Biochemist: The target is a TusA family sulfurtransferase from Cellvibrio: MKDQEAGIPAALKVVESAAALNCPVNLEVDARQLACPLPLLKAKQGLRALAVGELLRVWSTDAGSLKDFVSFAHITGQVLEGFYGQDGYYCFLIRKQS

The starting antibody Fv, heavy chain (HC) and light chain (LC): VH: QVQLQQSDAELVKPGASVKISCKASGYDLTESLIHWVKQKPEQGLEWIGYILDILGLIKYNEKFKGKATLTADKSSSTAYMQLNSLTSEDSAVYFCKMNSYGYWGQGTTLTVSS VL: DIVMTQSQKFMSTSLGNRVSVTCKASQNVGKNLAWFQQKPGQSPKTLIYSASNRHSGVPDRFTGSGSGTDFTLTINNVQSEDLAEYFCQQSLGYPRTFGGGTKLEIK

Co-folded model of the target and the binder:
Amino acid sequence: MKDQEAGIPAALKVVESAAALNCPVNLEVDARQLACPLPLLKAKQGLRALAVGELLRVWSTDAGSLKDFVSFAHITGQVLEGFYGQDGYYCFLIRKQS
Amino acid sequence: QVQLQQSDAELVKPGASVKISCKASGYDLTESLIHWVKQKPEQGLEWIGYILDILGLIKYNEKFKGKATLTADKSSSTAYMQLNSLTSEDSAVYFCKMNSYGYWGQGTTLTVSS
Amino acid sequence: DIVMTQSQKFMSTSLGNRVSVTCKASQNVGKNLAWFQQKPGQSPKTLIYSASNRHSGVPDRFTGSGSGTDFTLTINNVQSEDLAEYFCQQSLGYPRTFGGGTKLEIK
């Protein structure tokens, strides 16, 4: 896996198959076919509705999503636990920490 | 703890429908994940479903599909549950609950009596 | 469905004692477990979320522990106002499911 410059969390599990992120989650948000900023906005709204320790899965087709979600998680103190990004499809696992 | 405010107790006939409201001062419940729960003394607590209106997300316990309809209204910041085709088995106390903070409503007693 | 089992339906204790309420999940739920207190004639009140985190305003004599399938709510220094029924609930699987409850009597 090629590292992105600056901001990629060392604990982020980057996978080669979306199936590797198919774990039980507390909330699932499908933001595919939505352009920036809608995938991030929907993820924010989902995380706001979750309790601390709960897990969100987000689907996106927007190419800027990894950078956006890494930055969002860093700024807000949430944890981006998983990422899949191939063939124009992206999947994120985000843990509510605060 | 904040207590969610639910509509008053209802006494209704079999076959009727009721709509129970849930709201909280200072909160827009269309932006909250709102759970609905049924309680009967001998059957305990049963989860009916949730709604997160701002994202258009609604999920039902299969047991309550067709029985319960969850909605919310942005202008009043209120969540609702409608129960249809009522029978005596629907007599219970119904609660709303806000997911992120764990606040409960006071409960709405529904009595279905012929 | 994930079955939540509270094997003790009734418990009796004295003021000042320590009591433990147990809850077992039929599947691994991680830390997705909440505890509620319901006093007679009242709505449930959230005590513990995410297995071990006390909700705002809950006395520190209430503690939650466990993960996976085995969970415990411990009440230290039991007070008269602790007369209630205690429920666990898992928040991972669908449908969400509750334990059958444990009624605590204070002598």

Where do they meet?

Structural biologist: The HC covers the target's L27 and its helix around Q45 and A49, while the LC reaches the loops bearing P24, N26 and V52. Numbering is sequential along each chain, and residues without HC or LC are the target's. Every structure and binding outcome here is computed, not measured.

Biochemist: The first mutant has HC L55E and S100T, with LC L92A and R96K. HC L55 rests against K42 and Q45, HC S100 against A49 and LC L92 against P24, while LC R96 grazes N26. Does predicted binding get better or worse?

Structural biologist: Far worse, most likely. No reliable binding position emerges. Charging one leucine and shrinking another could cost hydrophobic contact, but no swap is isolated.

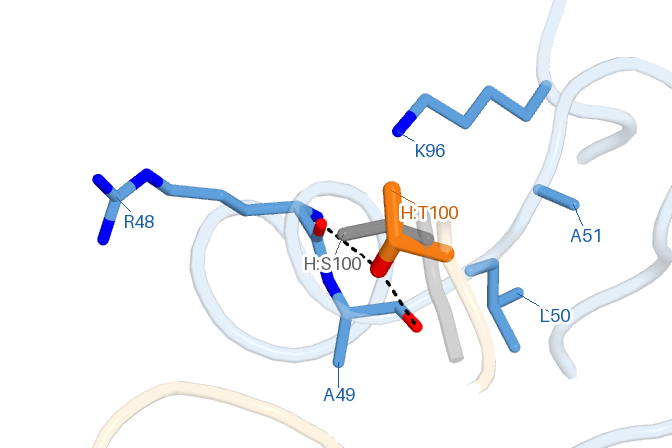
HC S100T near target R48, A49, L50 and A51, with the old side chain gray, the new one orange and target residues blue. Only one of the repeated predictions is pictured each time, with dashes for its possible hydrogen bonds; the text goes by what most predictions agree on, which may be fewer bonds.

Biochemist: HC I54 lies against Q45, and LC N32 hydrogen-bonds to N26. Your verdict on HC I54V with LC N32Q: help, hindrance or neither?

Structural biologist: A predicted help, making this the current lead. HC V54 only brushes Q45, and the longer LC Q32 keeps the N26 bond. HC L52 now reaches L27, LC Y94 settles against N26, and LC R96 forms a salt bridge with E54, suggesting a snugger overall fit.

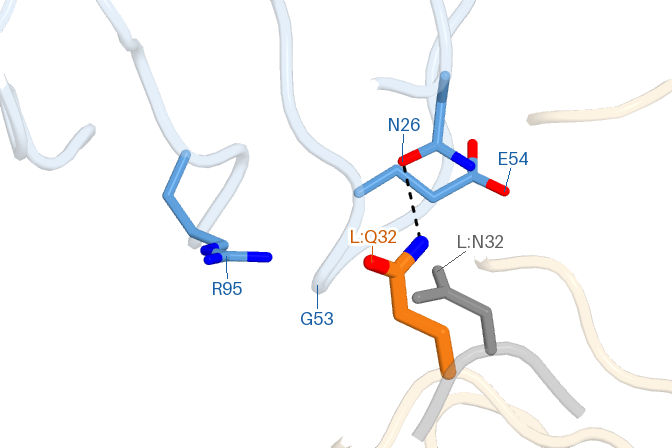
LC N32Q with target N26, G53, E54 and R95.

Biochemist: LC G30 has no steady contact, while LC Y94 leans on N26 and bonds to its backbone. Do LC G30N and Y94S undermine the current lead?

Structural biologist: Yes, they are predicted to undermine it. Neither new residue holds the target, and the HC L52 contact with L27 and the LC R96 salt bridge disappear. Serine is probably too short to grip N26, with nothing here compensating.

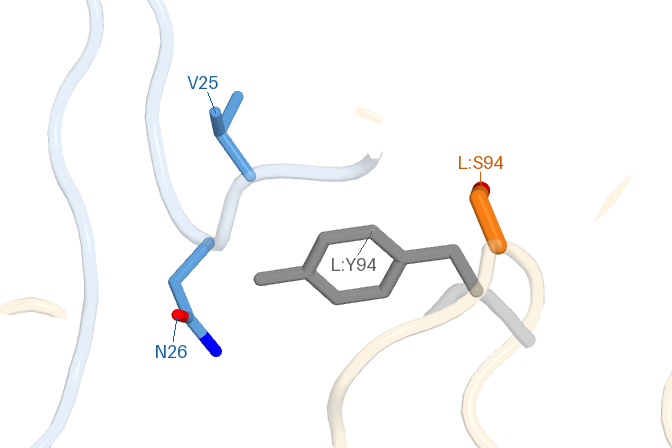
LC Y94S beside target V25 and N26.

Biochemist: Now LC Q32M, L92N, Y94S and R96Y. LC Q32 and Y94 bond to N26, LC L92 touches P24, and LC R96 pairs with E54. True or false: this outperforms the current lead?

Structural biologist: False, it is expected to underperform. LC M32 contacts N26 and E54 without hydrogen bonding, and LC S94 holds nothing. LC N92 merely skims P24 and V25, and LC Y96 skims V25 and N26. Losing polar partners around N26 may be the cost.

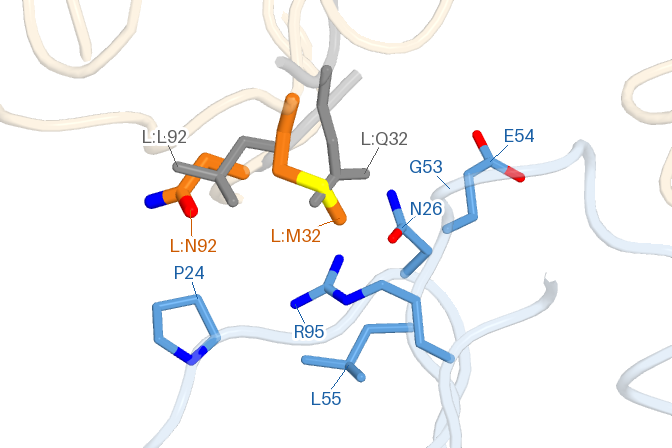
LC Q32M and L92N near target P24, N26, E54 and R95.

Biochemist: HC L52 sits against L27 and A49, and HC L55 against K42 and Q45. Are HC L52Y and L55T predicted to strengthen or weaken binding?

Structural biologist: To weaken it greatly. The antibody shifts: HC Y52 meets L66, and HC T55 loses touch. HC Y50 leaves L27, and LC S50 loses its bond to V52. Tyrosine may be too bulky here, or threonine too short.

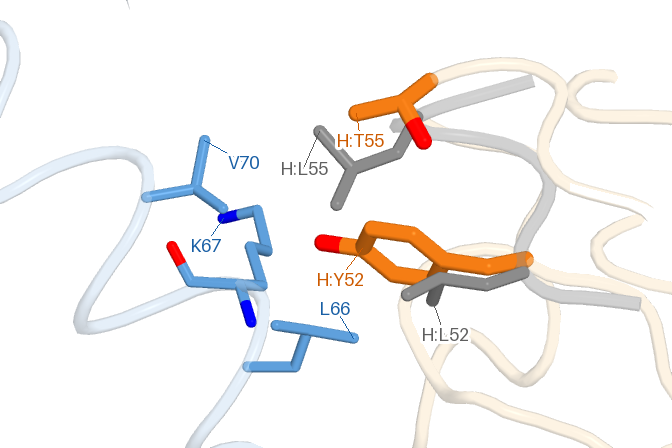
HC L52Y and L55T near target L66, K67 and V70, with the old binder laid onto the new pose.

Biochemist: Take HC L55E with LC R96H, replacing the leucine on K42 and Q45 and the arginine paired with E54. Does that sacrifice predicted binding strength?

Structural biologist: Yes, a great deal, and the complex has no dependable arrangement. Glutamate might seem a natural partner for K42, but leucine probably suits the nonpolar stems of K42 and Q45 better. Losing the arginine could also contribute.

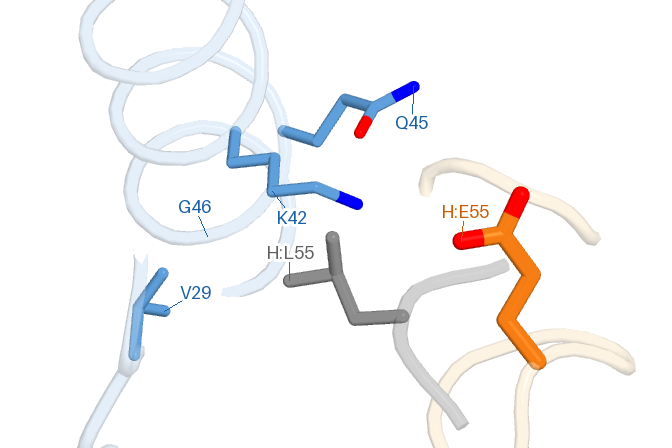
HC L55E near target V29, K42, Q45 and G46, laid onto the earlier design's pose.

Biochemist: HC N99 hydrogen-bonds to E54 and the A49 backbone, and HC S100 nestles against A49. Is binding better or worse with HC N99M and S100I?

Structural biologist: Much worse, the prediction says, with no trustworthy placement. Methionine cannot replace the amide's hydrogen bonds, and isoleucine may crowd the helix end.

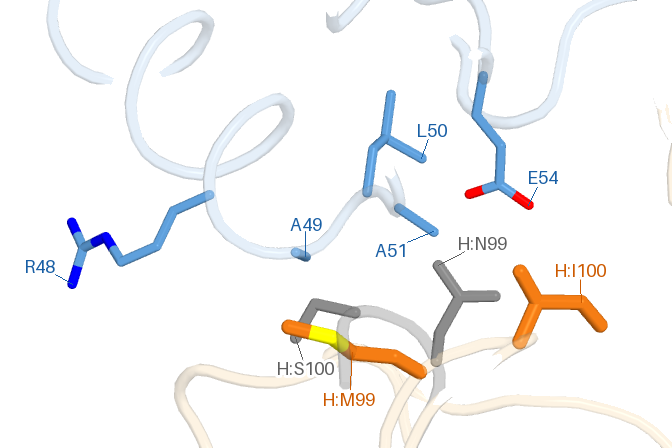
HC N99M and S100I near target A49, A51 and E54, laid onto the earlier design's pose.

Biochemist: Next come LC N53L, S91H, L92Y and R96Y. LC N53 grazes V52, the LC S91 backbone bonds to N26, LC L92 touches P24, and LC R96 pairs with E54. Help or hindrance?

Structural biologist: A help in the prediction, so this becomes the current lead. LC L53 rests on V52 and LC Y92 on P24, both plausible hydrophobic matches. LC H91 keeps the backbone bond and also lies against and bonds to E54, perhaps replacing the salt bridge. LC Y96 bonds to N26 and HC Y50 to its backbone, although LC Y94 no longer leans on it. LC R96Y also appeared in a weaker mutant, so context seems to matter.

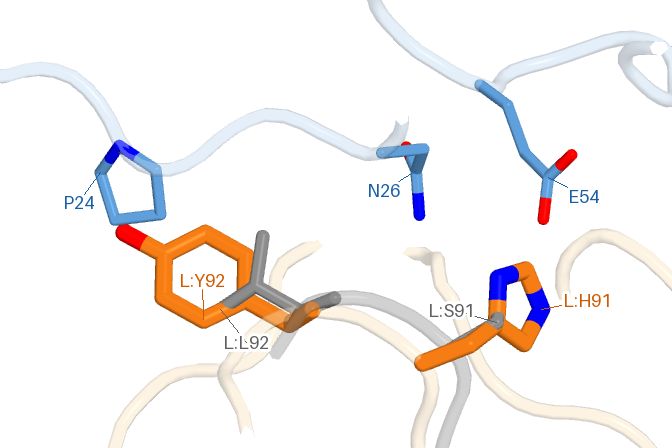
LC S91H and L92Y with target P24, N26 and E54.

Biochemist: HC L33 contacts L27, and LC Y94 still bonds to the N26 backbone. Do HC L33E and LC Y94G undermine the current lead?

Structural biologist: Yes, severely by prediction, leaving no convincing docked arrangement. Burying a charge against L27 is a likely penalty, though glycine could also loosen the LC loop.

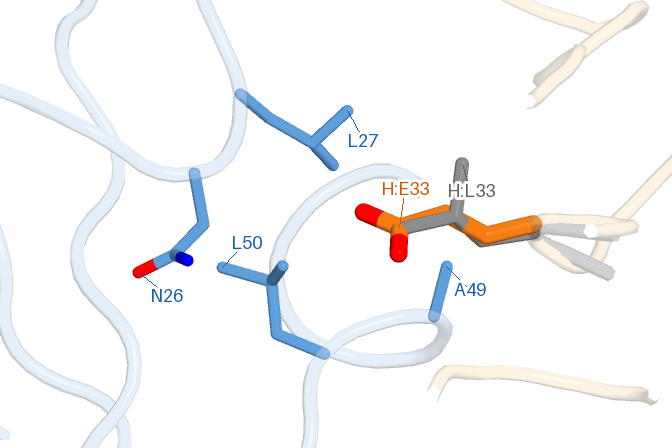
HC L33E near target N26, L27, A49 and L50, laid onto the earlier design's pose.

Biochemist: HC L57 only brushes L27, E28 and V29, and LC Y94 has that N26 backbone bond. True or false: HC L57I with LC Y94T outperforms the current lead?

Structural biologist: True, it is predicted to, and it takes over as the current lead. HC I57 sits properly against L27, perhaps thanks to its branching nearer the backbone. LC T94 makes no steady contact. The tyrosine may be dispensable now that HC Y50 and LC Y96 also hold N26.

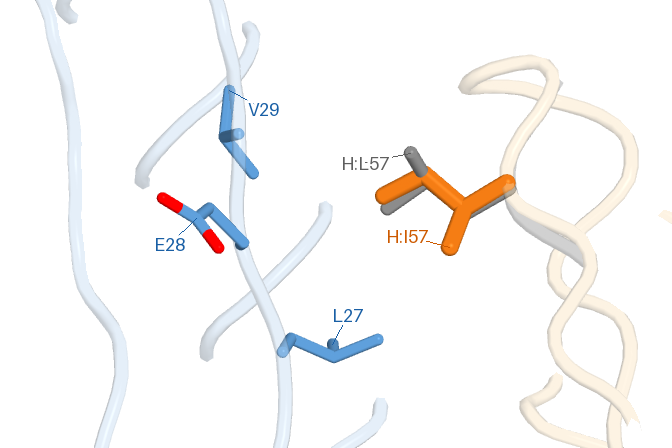
HC L57I beside target L27, E28 and V29.

Biochemist: HC L33 lies on L27, and LC Y92 on P24. Should HC L33I with LC Y92Q strengthen or weaken binding?

Structural biologist: It is predicted to weaken it. HC I33 touches both L27 and A49, but LC Q92 hardly reaches P24. LC Y49 also loses its contact with A51, and LC Y96 its bond to N26. Glutamine probably covers proline poorly, though either swap could be responsible.

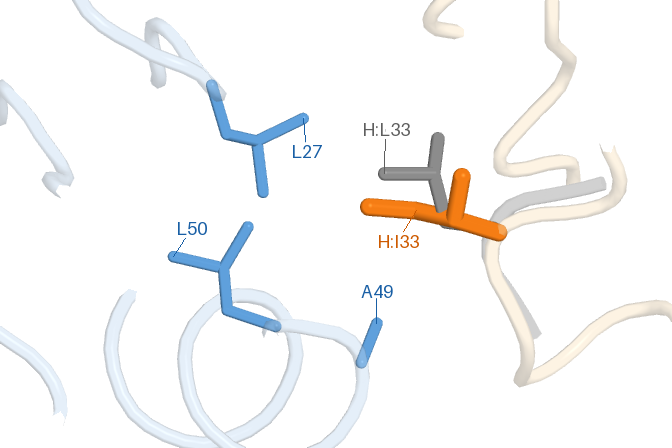
HC L33I with target L27, A49 and L50.

Biochemist: Consider HC I57V with LC H55N, H91L and T94S. HC I57 touches L27, LC H91 holds N26 and E54, and LC H55 and T94 have no steady partners. Is strength sacrificed?

Structural biologist: No, predicted strength is about preserved, and the current lead stays. HC V57 still meets L27, while LC N55 and S94 remain uninvolved. LC L91 keeps the N26 bond, which uses only its backbone, but drops E54. HC L33 and Y50 lose L27, and LC Y49 loses A51. The contacts don't explain the tie.

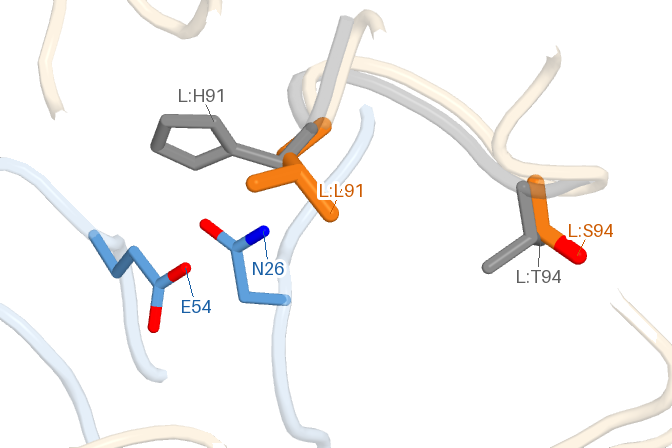
LC H91L and T94S with target N26 and E54.

Biochemist: What about HC L33E and S100N, where the old residues touch L27 and A49 respectively? Better or worse?

Structural biologist: Far worse, most likely, as the model finds no credible way to bind. Glutamate beside L27 is again suspect, and asparagine may be too large next to A49.

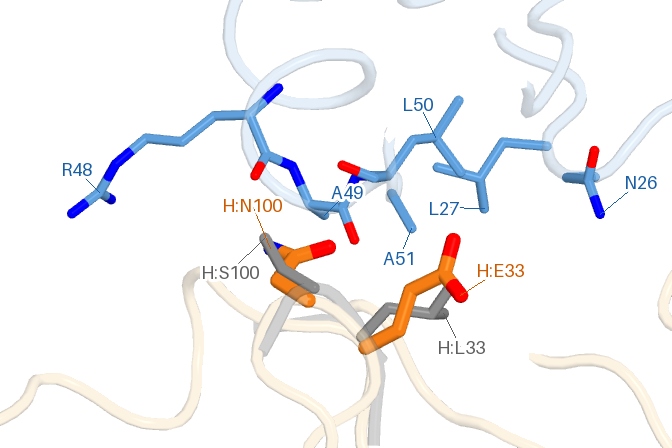
HC L33E and S100N near target L27, R48 and A49, laid onto the earlier design's pose.

Biochemist: HC N99 bonds to E54 and the A49 backbone, and LC S50 to the V52 backbone. Your verdict on HC N99Q with LC S50A?

Structural biologist: Neither help nor hindrance in the prediction, so the current lead stands. HC Q99 keeps the E54 bond and touches A51. HC L33 gains contact with A49, and HC S100 bonds to it backbone to backbone. LC A50 just skims V52, while LC Y49 and L53 lose A51 and V52. Gains and losses may cancel.

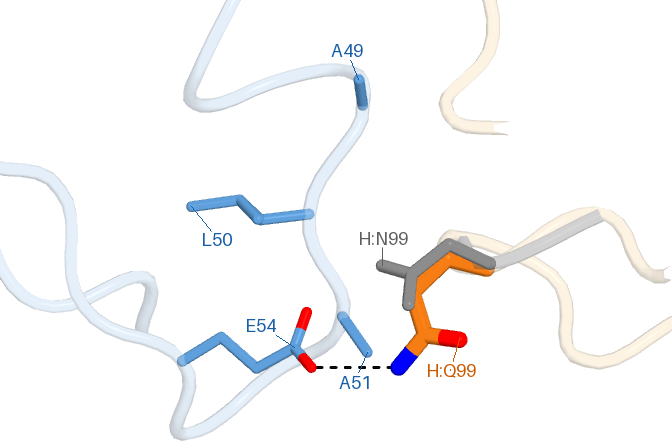
HC N99Q with target A49, L50, A51 and E54.

Biochemist: HC I57 touches L27, HC S100 touches A49, LC S50 bonds to V52, and LC Y96 to N26. Do HC I57Y and S100D with LC S50G and Y96T undermine the current lead?

Structural biologist: Yes, heavily, according to the prediction, and the antibody's position becomes uncertain. Added bulk at L27, charge at A49 and lost hydrogen bonds are all possible causes.

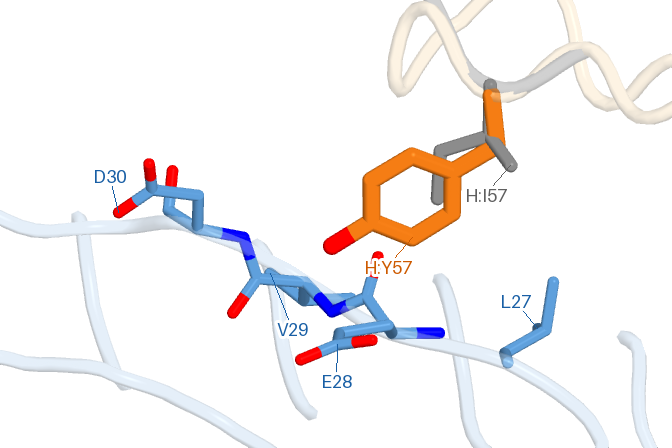
HC I57Y near target L27, E28, V29 and D30, laid onto the earlier design's pose.

Biochemist: Which design is best overall?

Structural biologist: The one carrying HC I54V and L57I with LC N32Q, N53L, S91H, L92Y, Y94T and R96Y. It has a confidently modelled interface and is predicted to bind far better than the start.

Its sequence: VH: QVQLQQSDAELVKPGASVKISCKASGYDLTESLIHWVKQKPEQGLEWIGYILDVLGIIKYNEKFKGKATLTADKSSSTAYMQLNSLTSEDSAVYFCKMNSYGYWGQGTTLTVSS VL: DIVMTQSQKFMSTSLGNRVSVTCKASQNVGKQLAWFQQKPGQSPKTLIYSASLRHSGVPDRFTGSGSGTDFTLTINNVQSEDLAEYFCQQHYGTPYTFGGGTKLEIK

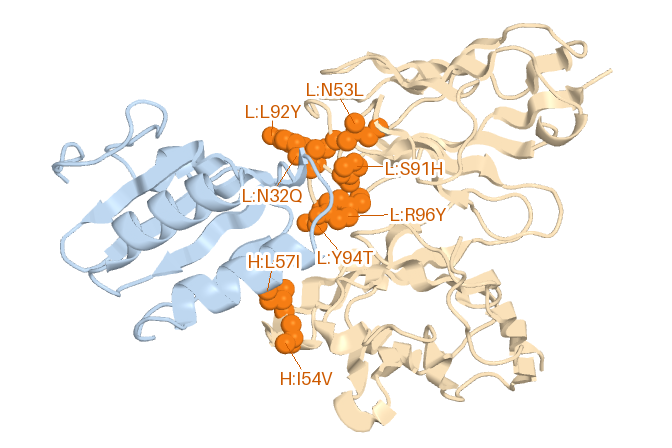
The whole final complex, target pale blue and binder pale orange, with side chains that differ from the start as orange spheres.

Biochemist: So what does this target want?

Structural biologist: The predictions favor hydrophobic cover for L27 from HC L33, Y50, L52 and I57, and a leucine at HC 55 against K42 and Q45. They favor a small serine at HC 100 beside A49, and an amide at HC 99 for E54.

N26 draws hydrogen bonds from HC Y50, LC Q32, LC Y96 and the LC 91 backbone, with LC Q32 also reaching R95. Nonpolar surfaces suit the edges: LC Y92 on P24, LC Y49 on A51 and LC L53 on V52. LC 91 and 94 appear more tolerant once N26 is well held.

The predictions argue against acidic residues at HC 33 or 55, anything larger than serine at HC 100, and polar amides facing P24. Since every mutant combines swaps, these preferences remain inferences.